Engineer: The target is a DUF4248 domain-containing protein from Bacteroidales, possibly just one domain of it: MKQEDKAILYSFKQLSMRYSPDLQPDSASKQLMRWVMYHPDLKQKLENAGWHKGARRLTPLMVELIYDSLGEP

The starting antibody Fv, numbered sequentially along each chain, is: VH: QVQLVQSGAEVKKPGSSVKVSCKASGGNFRRARYSWVRQAPGQGLEWMGGILPEEDEINYAQKFQGRVTITADESTSTAYMELSSLRSEDTAVYYCARGKFVSYNFKFWGQGTLVTVSS VL: DIVMTQSPDSLAVSLGERATINCKSSQSLFSSISNAYGLAWYQQKPGQPPKLLIYWASIRYSGVPDRFSGSGSGTDFTLTISSLQAEDVAVYYCQQTLEVPLTFGQGTKVEIK

The predicted pose of the binder on its target:
């Protein structure tokens, strides 16, 4: 059985709250989006992996790209 | 940032057991995969098993099933690997390695623990 | 279990030249969820733990020099060092990351010719 067959797709908002636990959910989402957009190459890496601005769900690859670029929350 | 610090080298007799610790700092202990990978002298890398504490998910390579026990203590952020019924061919460096909860890409490695099994 | 086979076992390359290491899996490493291949590359120098170079077959980990690149698909993958440097002398391992038990290739030793 493939490892990712057990994986649940990750919510952008839930990931945002891990990065900014003291912010309200919508504010946390805006903050993570700012970090994605202002990072030198993270937006492009995510888009190459099939992400688009406004996507509510993240694949394991996308989560890993975010963690690699921004550090773990 | 994440760092993994392992317990010190051990010399063991055949038939005994060894328990190696891996203390994690930085990051979220529960939401990461901790694996044990060993390397016999002059040999390649061999995955023994791993744990995802958040899900209580534990997997062992079949070769070690019945001899290896992998656990995690969330209160101390420490993963453990215990290998029983040691033989001389278990002489190796034992690494703990950490990936994200979503993957087994081991971005962080402990320094390794040499376990020598000799009579 | 997915068997990972590297070639060659050892490789001697002149400084500044290209080094190419191949890795073959016994079955496809494709993840339909991530639309990518679960394959990583590691570098290991004597007395050190392995160091992650490439993940998901082609993504360079942070801080890894641009001369390292990964490619391939299905069951056939390649690590390329475009211009070998002295500090690149090491053993290189591929690893499938798709399913347990996780498995590594046997390693490829890269030396300066």
């Amino acid at each position: 059985m493939k490892q990712e067959d057990k994986a649940i797709l990750y919510s952008f908002k839930q990931l945002s709250m891990r990065y900014s636990p003291d912010l309200q959910p919508d504010s946390a989402s805006k903050q993570l989006m700012r970090w994605v957009m202002y990072h030198p190459d993270l937006k492009q890496k995510l888009e190459n992996a099939g992400w688009h601005k406004g996507a509510r769900r993240l694949t394991p690859l996308m989560v890993e790209l975010i963690y690699d670029s921004l550090g773990e929350p | 940032q994440v760092q993994l610090v392992q317990s010190g080298a051990e010399v063991k007799k055949p038939g005994s057991s060894v328990k190696v610790s891996c203390k994690a700092s930085g990051g979220n202990f529960r939401r990461a995969r901790y694996s044990w990978v060993r390397q016999a002298p002059g040999q390649g890398l061999e995955w023994m098993g791993g744990i995802l504490p958040e899900e209580d998910e534990i997997n062992y390579a079949q070769k070690f099933q019945g001899r290896v026990t992998i656990t995690a203590d969330e209160s101390t952020s420490t993963a453990y690997m215990e290998l029983s019924s040691l033989r001389s061919e278990d002489t190796a460096v034992y690494y703990c390695a950490r990936g994200k909860f979503v993957s087994y890409n081991f971005k962080f490695w402990g320094q390794g623990t040499l376990v020598t099994v000799s009579s | 279990d997915i068997v990972m086979t590297q070639s060659p076992d050892s490789l001697a390359v002149s400084l500044g030249e290209r080094a190419t290491i191949n890795c073959k899996s016994s079955q496809s490493l494709f993840s339909s969820i991530s639309n990518a291949y679960g394959l990583a590359w590691y570098q290991q120098k004597p007395g050190q733990p392995p160091k992650l170079l490439i993940y998901w077959a082609s993504i360079r980990y942070s801080g890894v020099p641009d001369r390292f690149s990964g490619s391939g698909s299905g069951t056939d993958f390649t690590l390329t060092i475009s211009s070998l440097q002295a500090e690149d002398v090491a053993v290189y391992y591929c690893q499938q990351t798709l399913e347990v038990p996780l498995t590594f290739g046997q390693g490829t030793k890269v030396e300066i010719k």

Analyst: All structures and outcomes here are computed predictions, not experimental measurements.

Engineer: The first round is light-chain I33H. This CDR-L1 isoleucine rests against the target's E4 and P60. What does histidine do?

Analyst: The modelled interaction gets weaker, so the starting design remains the current lead. The histidine cannot be placed with confidence. A polar ring may be a poor substitute for an aliphatic side chain against proline.

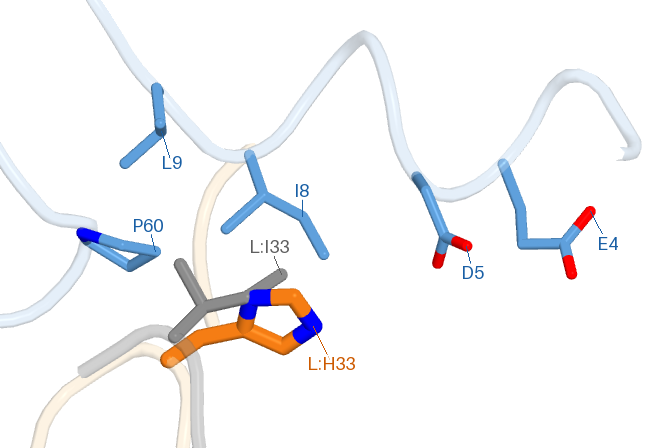
Light-chain I33H near target E4 and P60, with the old side chain in gray, the new one in orange and target residues in blue. Each close-up shows one of several predicted models, with close polar atoms joined by dashes; the text goes by what most predictions agree on, which may be fewer bonds.

Engineer: What about light-chain Y61S, in CDR-L2, where the tyrosine lies against target D68?

Analyst: That is predicted to bind more tightly and becomes the current lead. Serine only grazes D68, but light-chain S62 gains a backbone hydrogen bond to it, and light-chain I33 reaches target A7. Heavy-chain K100 takes over from heavy-chain K107 in a salt bridge to target E64. Removing the ring may let neighboring residues settle more comfortably.

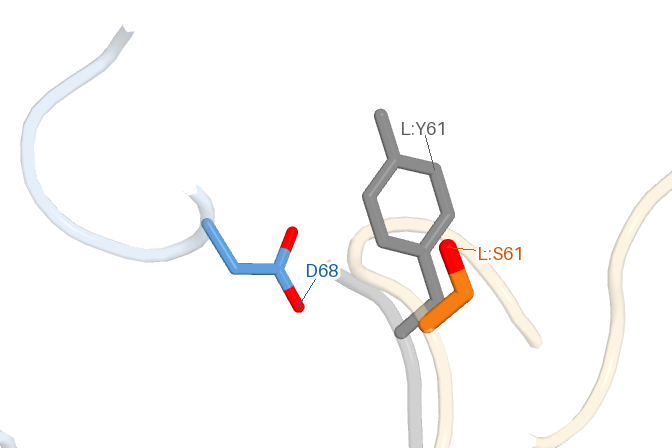
Light-chain Y61S beside target D68.

Engineer: Light-chain S61K replaces that serine, at the fringe of target D68, with a positive charge. How does it fare?

Analyst: It is inferior by the score, and serine stays. Lysine forms no salt bridge with D68, while heavy-chain K100 loses its bridge to target E64, and contacts with target A7 and Y10 disappear. Since serine outdoes both tyrosine and lysine, small size seems to suit this position.

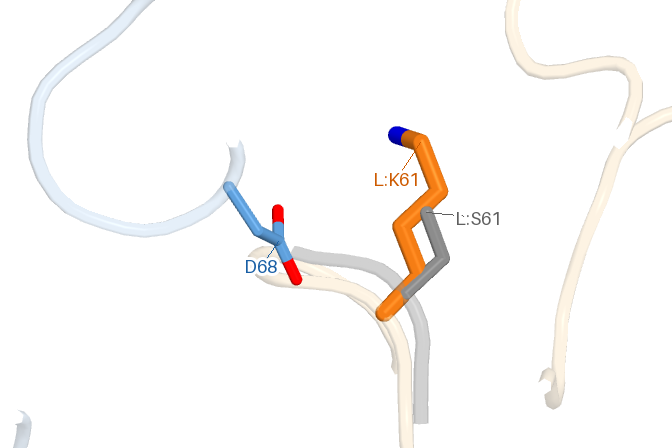
Light-chain S61K beside target D68.

Engineer: Light-chain S34, in CDR-L1, hydrogen-bonds to the backbone of target L61. What happens with S34T?

Analyst: The design is predicted to bind far more weakly, and the edit is dropped. No reliable placement emerges for the threonine, so the cause is uncertain. Its extra methyl group might crowd a hydroxyl that has to approach the target backbone closely.

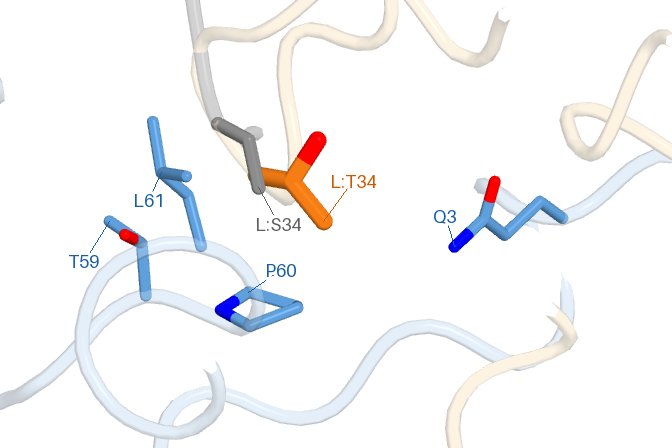
Light-chain S34T, laid onto the earlier design's pose, near target T59, P60 and L61.

Engineer: Heavy-chain S103T makes the same substitution in CDR-H3, where serine hydrogen-bonds to target E64. And here?

Analyst: The modelled interaction gets stronger, giving a new current lead. Threonine keeps the hydrogen bond and also presses against E64, so there appears to be room for the methyl. Heavy-chain K100 moves its salt bridge from E64 to target D68. Contacts form between heavy-chain F101 and target P60 and between light-chain S34 and target L61, while heavy-chain V102 leaves target Y10.

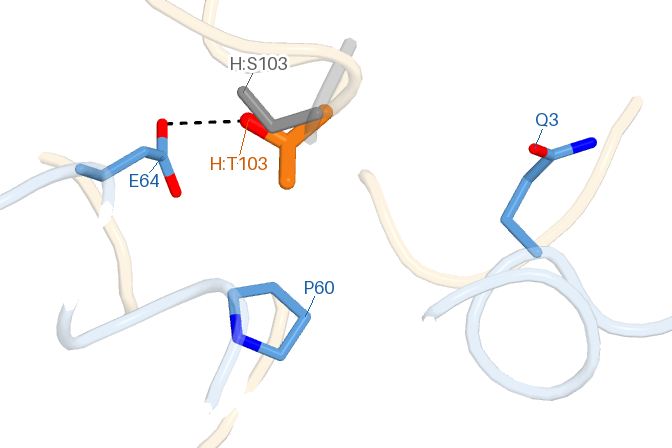
Heavy-chain S103T with target Q3, P60 and E64.

Engineer: Heavy-chain K100, also in CDR-H3, now has that salt bridge and lies along target Y67 and D68. What does K100Y give?

Analyst: A design that is superior by the score, and it takes over as the current lead. Tyrosine spreads across target E64, Y67, D68 and E72 and hydrogen-bonds to D68, while heavy-chain N105 gains contact with E64. Broad coverage plus a hydrogen bond is probably worth more here than the lysine's charge.

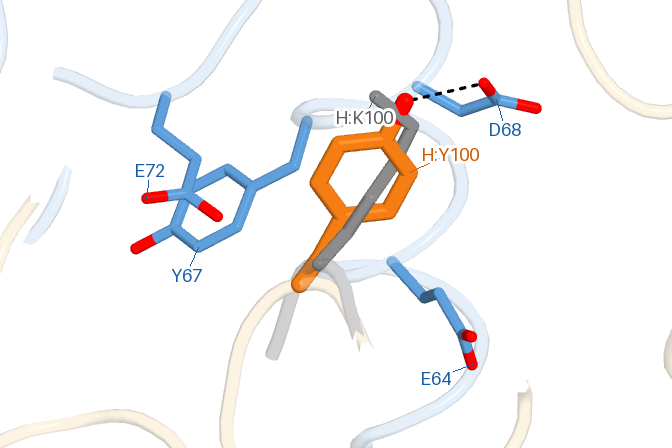
Heavy-chain K100Y among target E64, Y67, D68 and E72.

Engineer: Light-chain Y55 is a framework residue that covers target E64, L65 and D68 and hydrogen-bonds to D68. How does Y55E compare?

Analyst: The modelled interaction gets much weaker, so tyrosine is retained. Glutamate puts a negative charge close to both E64 and D68, and repulsion likely compounds the loss of the ring. Light-chain I59 also loses target L65, and light-chain S62 loses its backbone bond to D68. New contacts with target L9 and E72 do not compensate.

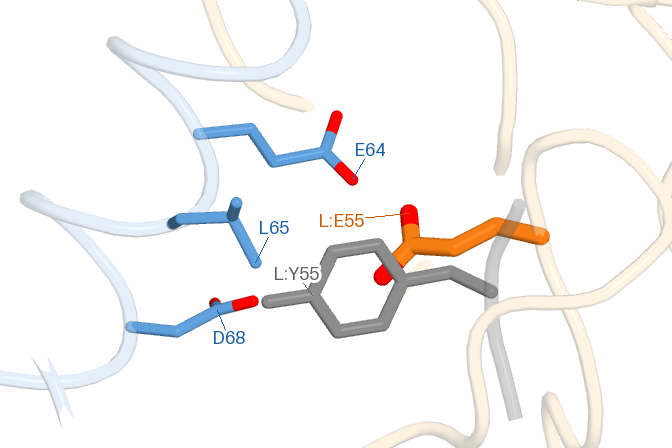
Light-chain Y55E facing target E64, L65 and D68.

Engineer: What about light-chain T97S, in CDR-L3, where threonine just brushes target Q3?

Analyst: The score is essentially unchanged, and the current lead stands. Serine is equally marginal to Q3, suggesting that the methyl contributes little.

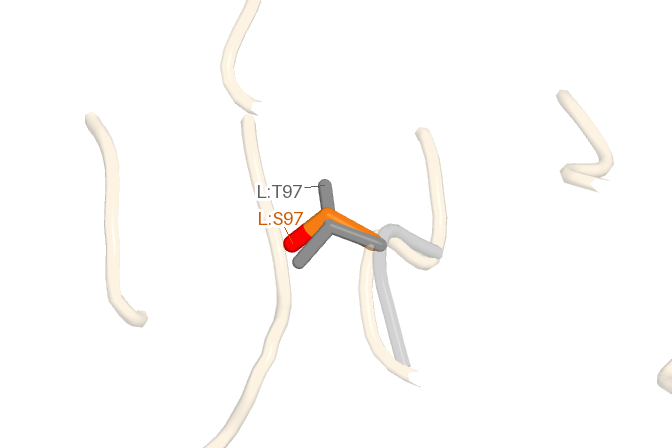
Light-chain T97S, with no target residue close enough to be drawn.

Engineer: Heavy-chain G27, in CDR-H1, hardly reaches target E72. What comes of G27L?

Analyst: Predicted binding stays about level, so the edit is not kept. Leucine does make contact with E72, but a hydrophobic group against a charged loop residue may offer little.

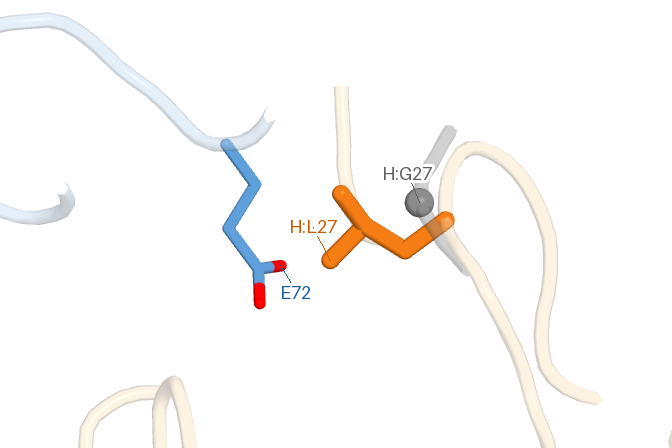
Heavy-chain G27L beside target E72.

Engineer: Light-chain Y55L returns to the tyrosine on target E64, L65 and D68. What does an uncharged replacement do?

Analyst: It is predicted to bind more weakly, and tyrosine again stays. Leucine touches only E64, giving up L65 and the hydrogen bond to D68. Together with the larger drop for glutamate, this suggests that the tyrosine's reach and hydroxyl are useful in themselves, and that negative charge adds a further penalty.

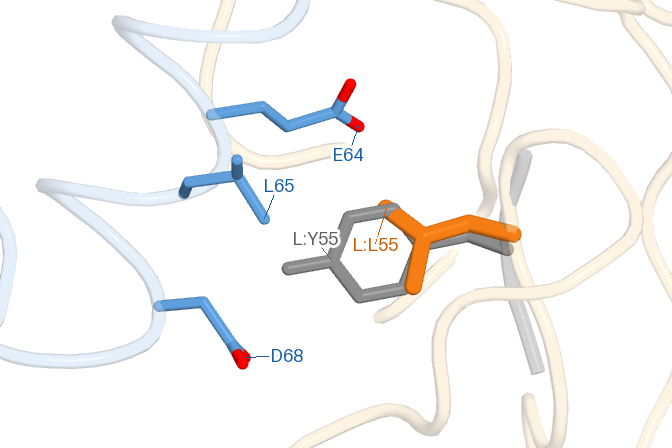
Light-chain Y55L facing target E64, L65 and D68.

Engineer: Heavy-chain R31, in CDR-H1, sits against target R18, positive beside positive. What is the effect of R31S?

Analyst: There is no appreciable change in the modelled interaction, and arginine remains. Serine makes no lasting target contact, and heavy-chain N105 stops pressing on target E64. Relief from repulsion may be offset by lost contact.

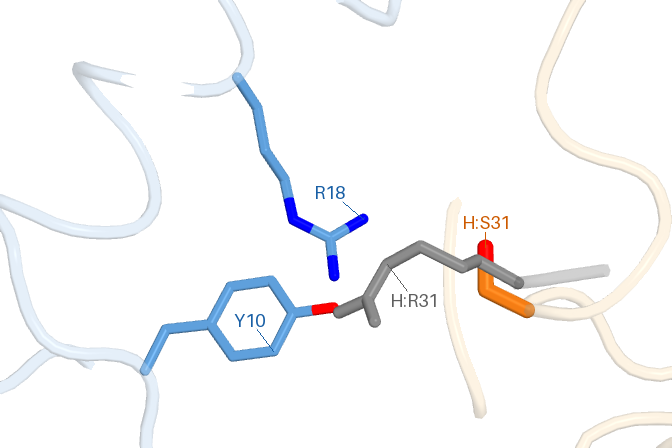
Heavy-chain R31S near target Y10 and R18.

Engineer: And light-chain G38A, at a CDR-L1 glycine with no consistent target contact?

Analyst: It scores about the same as the current lead and is set aside. Alanine does not engage the target either, so the methyl seems tolerated but idle.

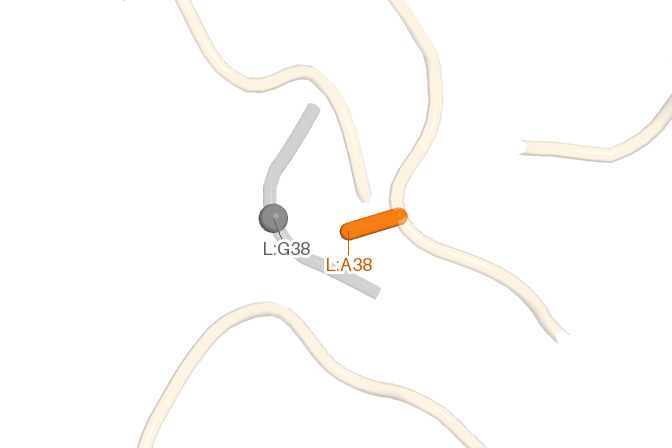
Light-chain G38A, with no target residue within drawing range.

Engineer: Heavy-chain Y104, in CDR-H3, leans on target Q3. How does Y104R do?

Analyst: Predicted binding is little different, so the current lead holds. Arginine only skims target Q3 and E4, without a salt bridge. Heavy-chain V102 regains target Y10 and light-chain S34 bonds to the target L61 backbone, but heavy-chain F101 and N105 lose contacts. These shifts may cancel out.

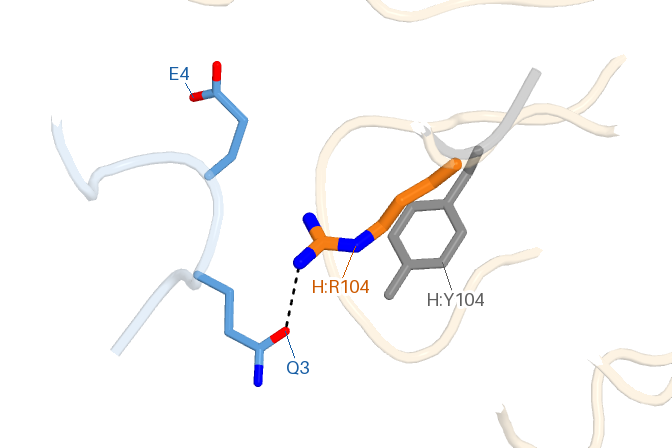
Heavy-chain Y104R near target Q3 and E4.

Engineer: Heavy-chain K107, in the same loop, now makes only glancing contact with target D68. What about K107R?

Analyst: The two are roughly tied by the score, and lysine stays. Arginine forms salt bridges with target E64 and D68, yet heavy-chain Y100 and light-chain S62 each lose a hydrogen bond to D68. It appears to compete for an aspartate that already has partners.

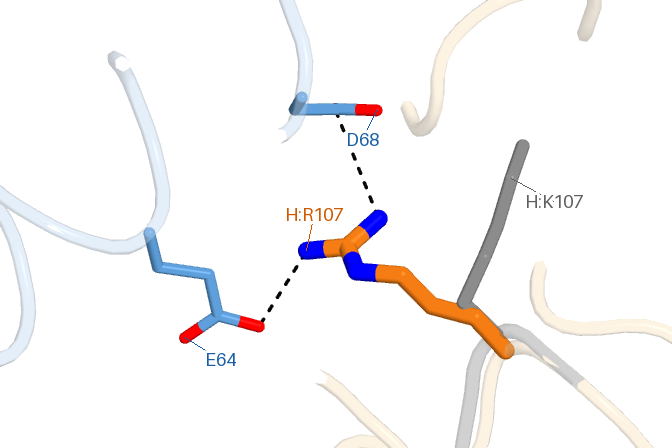
Heavy-chain K107R with target E64 and D68.

Engineer: Heavy-chain Y104D swaps the tyrosine on target Q3 for an acid. What follows?

Analyst: The modelled interaction holds about steady, and the edit is not adopted. Aspartate scarcely meets Q3. With either charge tolerated, this position seems to contribute little.

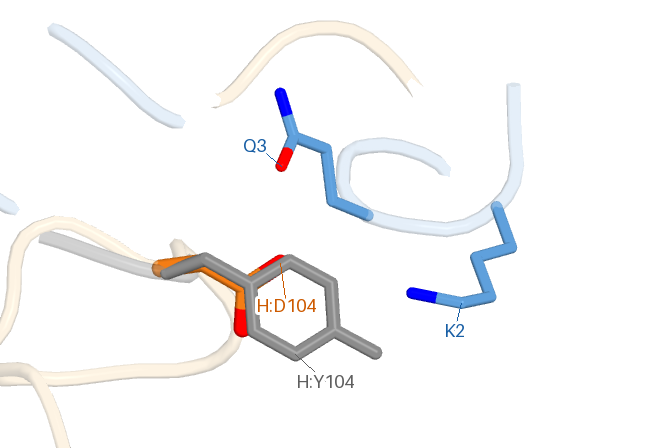
Heavy-chain Y104D near target K2 and Q3.

Engineer: Heavy-chain F101, in CDR-H3, contacts target Y10, P60, V63, E64 and Y67. What does F101G do?

Analyst: It is predicted to bind more tightly and becomes the current lead. The ring's contacts vanish, and the glycine backbone hydrogen-bonds to target E72. Glycine may allow a loop shape that phenylalanine hindered, although the contacts alone do not explain why losing so much packing helps.

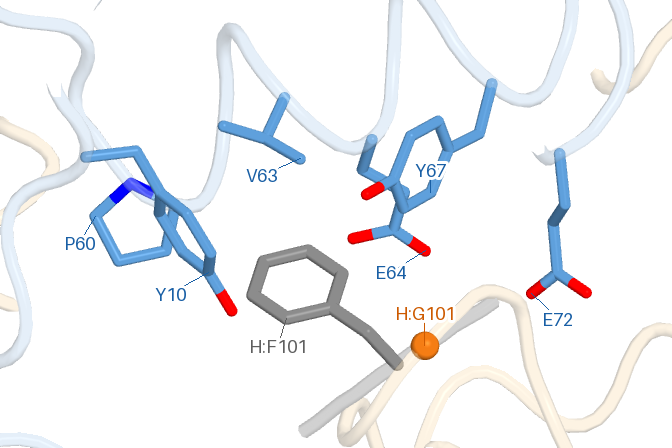
Heavy-chain F101G with target Y10, P60, V63, E64, Y67 and E72.

Engineer: In this design, heavy-chain Y104 only grazes target Q3. How does Y104H fare?

Analyst: No real difference shows in the score, so tyrosine stays. Histidine has no stable target contact, and light-chain L98 loses its backbone hydrogen bond to Q3. Side-chain identity at heavy-chain 104 again looks unimportant.

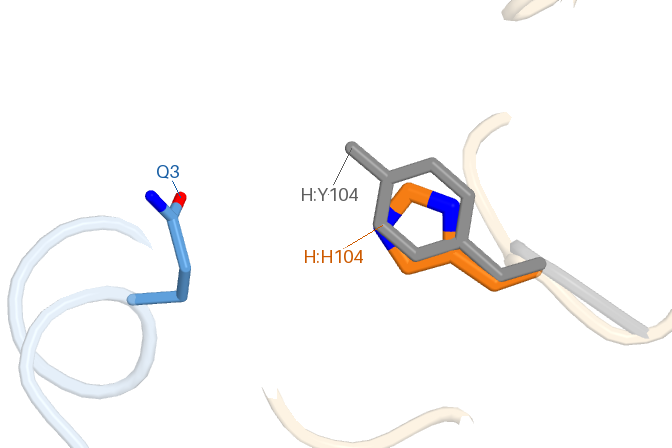
Heavy-chain Y104H near target Q3.

Engineer: Light-chain V100, in CDR-L3, touches target M1 and shares a backbone-to-backbone hydrogen bond with it. What about V100L?

Analyst: Predicted binding is about the same, and valine is kept. Leucine loses the M1 contacts and just brushes target Q3. The end of the target chain may be too mobile to provide much anchorage.

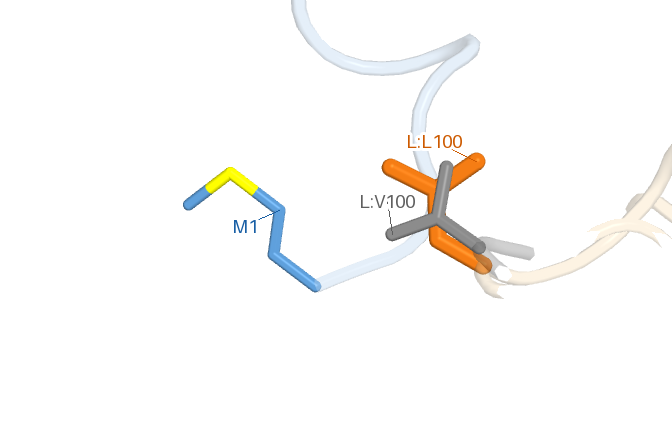
Light-chain V100L near target M1.

Engineer: Which design is best overall?

Analyst: The one with light-chain Y61S and heavy-chain K100Y+F101G+S103T. It is predicted to bind far more tightly than the start, with a confidently modelled interface. Its sequence is: VH: QVQLVQSGAEVKKPGSSVKVSCKASGGNFRRARYSWVRQAPGQGLEWMGGILPEEDEINYAQKFQGRVTITADESTSTAYMELSSLRSEDTAVYYCARGYGVTYNFKFWGQGTLVTVSS VL: DIVMTQSPDSLAVSLGERATINCKSSQSLFSSISNAYGLAWYQQKPGQPPKLLIYWASIRSSGVPDRFSGSGSGTDFTLTISSLQAEDVAVYYCQQTLEVPLTFGQGTKVEIK

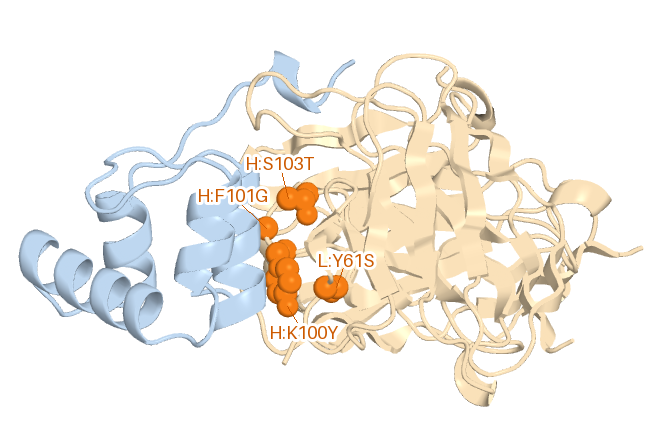
The final complex, with the target in pale blue, the binder in pale orange and side chains that differ from the start as orange spheres.

Engineer: What does this target want from a binder?

Analyst: The predictions favor covering the target helix around E64, L65, Y67 and D68 with neutral side chains that both pack and hydrogen-bond. Tyrosines at heavy-chain 100 and light-chain 55 do this at D68, and threonine at heavy-chain 103 does it at E64. Heavy-chain N105 and light-chain W56 and S62 add hydrogen bonds there, and heavy-chain R98 pairs with target E72, though these were never varied.

Small residues are favored nearby: serine at light-chain 61, and glycine at heavy-chain 101, whose backbone reaches E72. Beside target P60 and L61, the preference is for isoleucine at light-chain 33 and serine at light-chain 34.

The predictions argue against an acid facing E64 and D68, a shorter hydrophobic residue at light-chain 55, lysine at light-chain 61, histidine at light-chain 33, and even an extra methyl at light-chain 34. Added salt bridges offer little when they displace existing hydrogen bonds, and the edits tried near target M1, Q3 and R18 bring no clear predicted gain.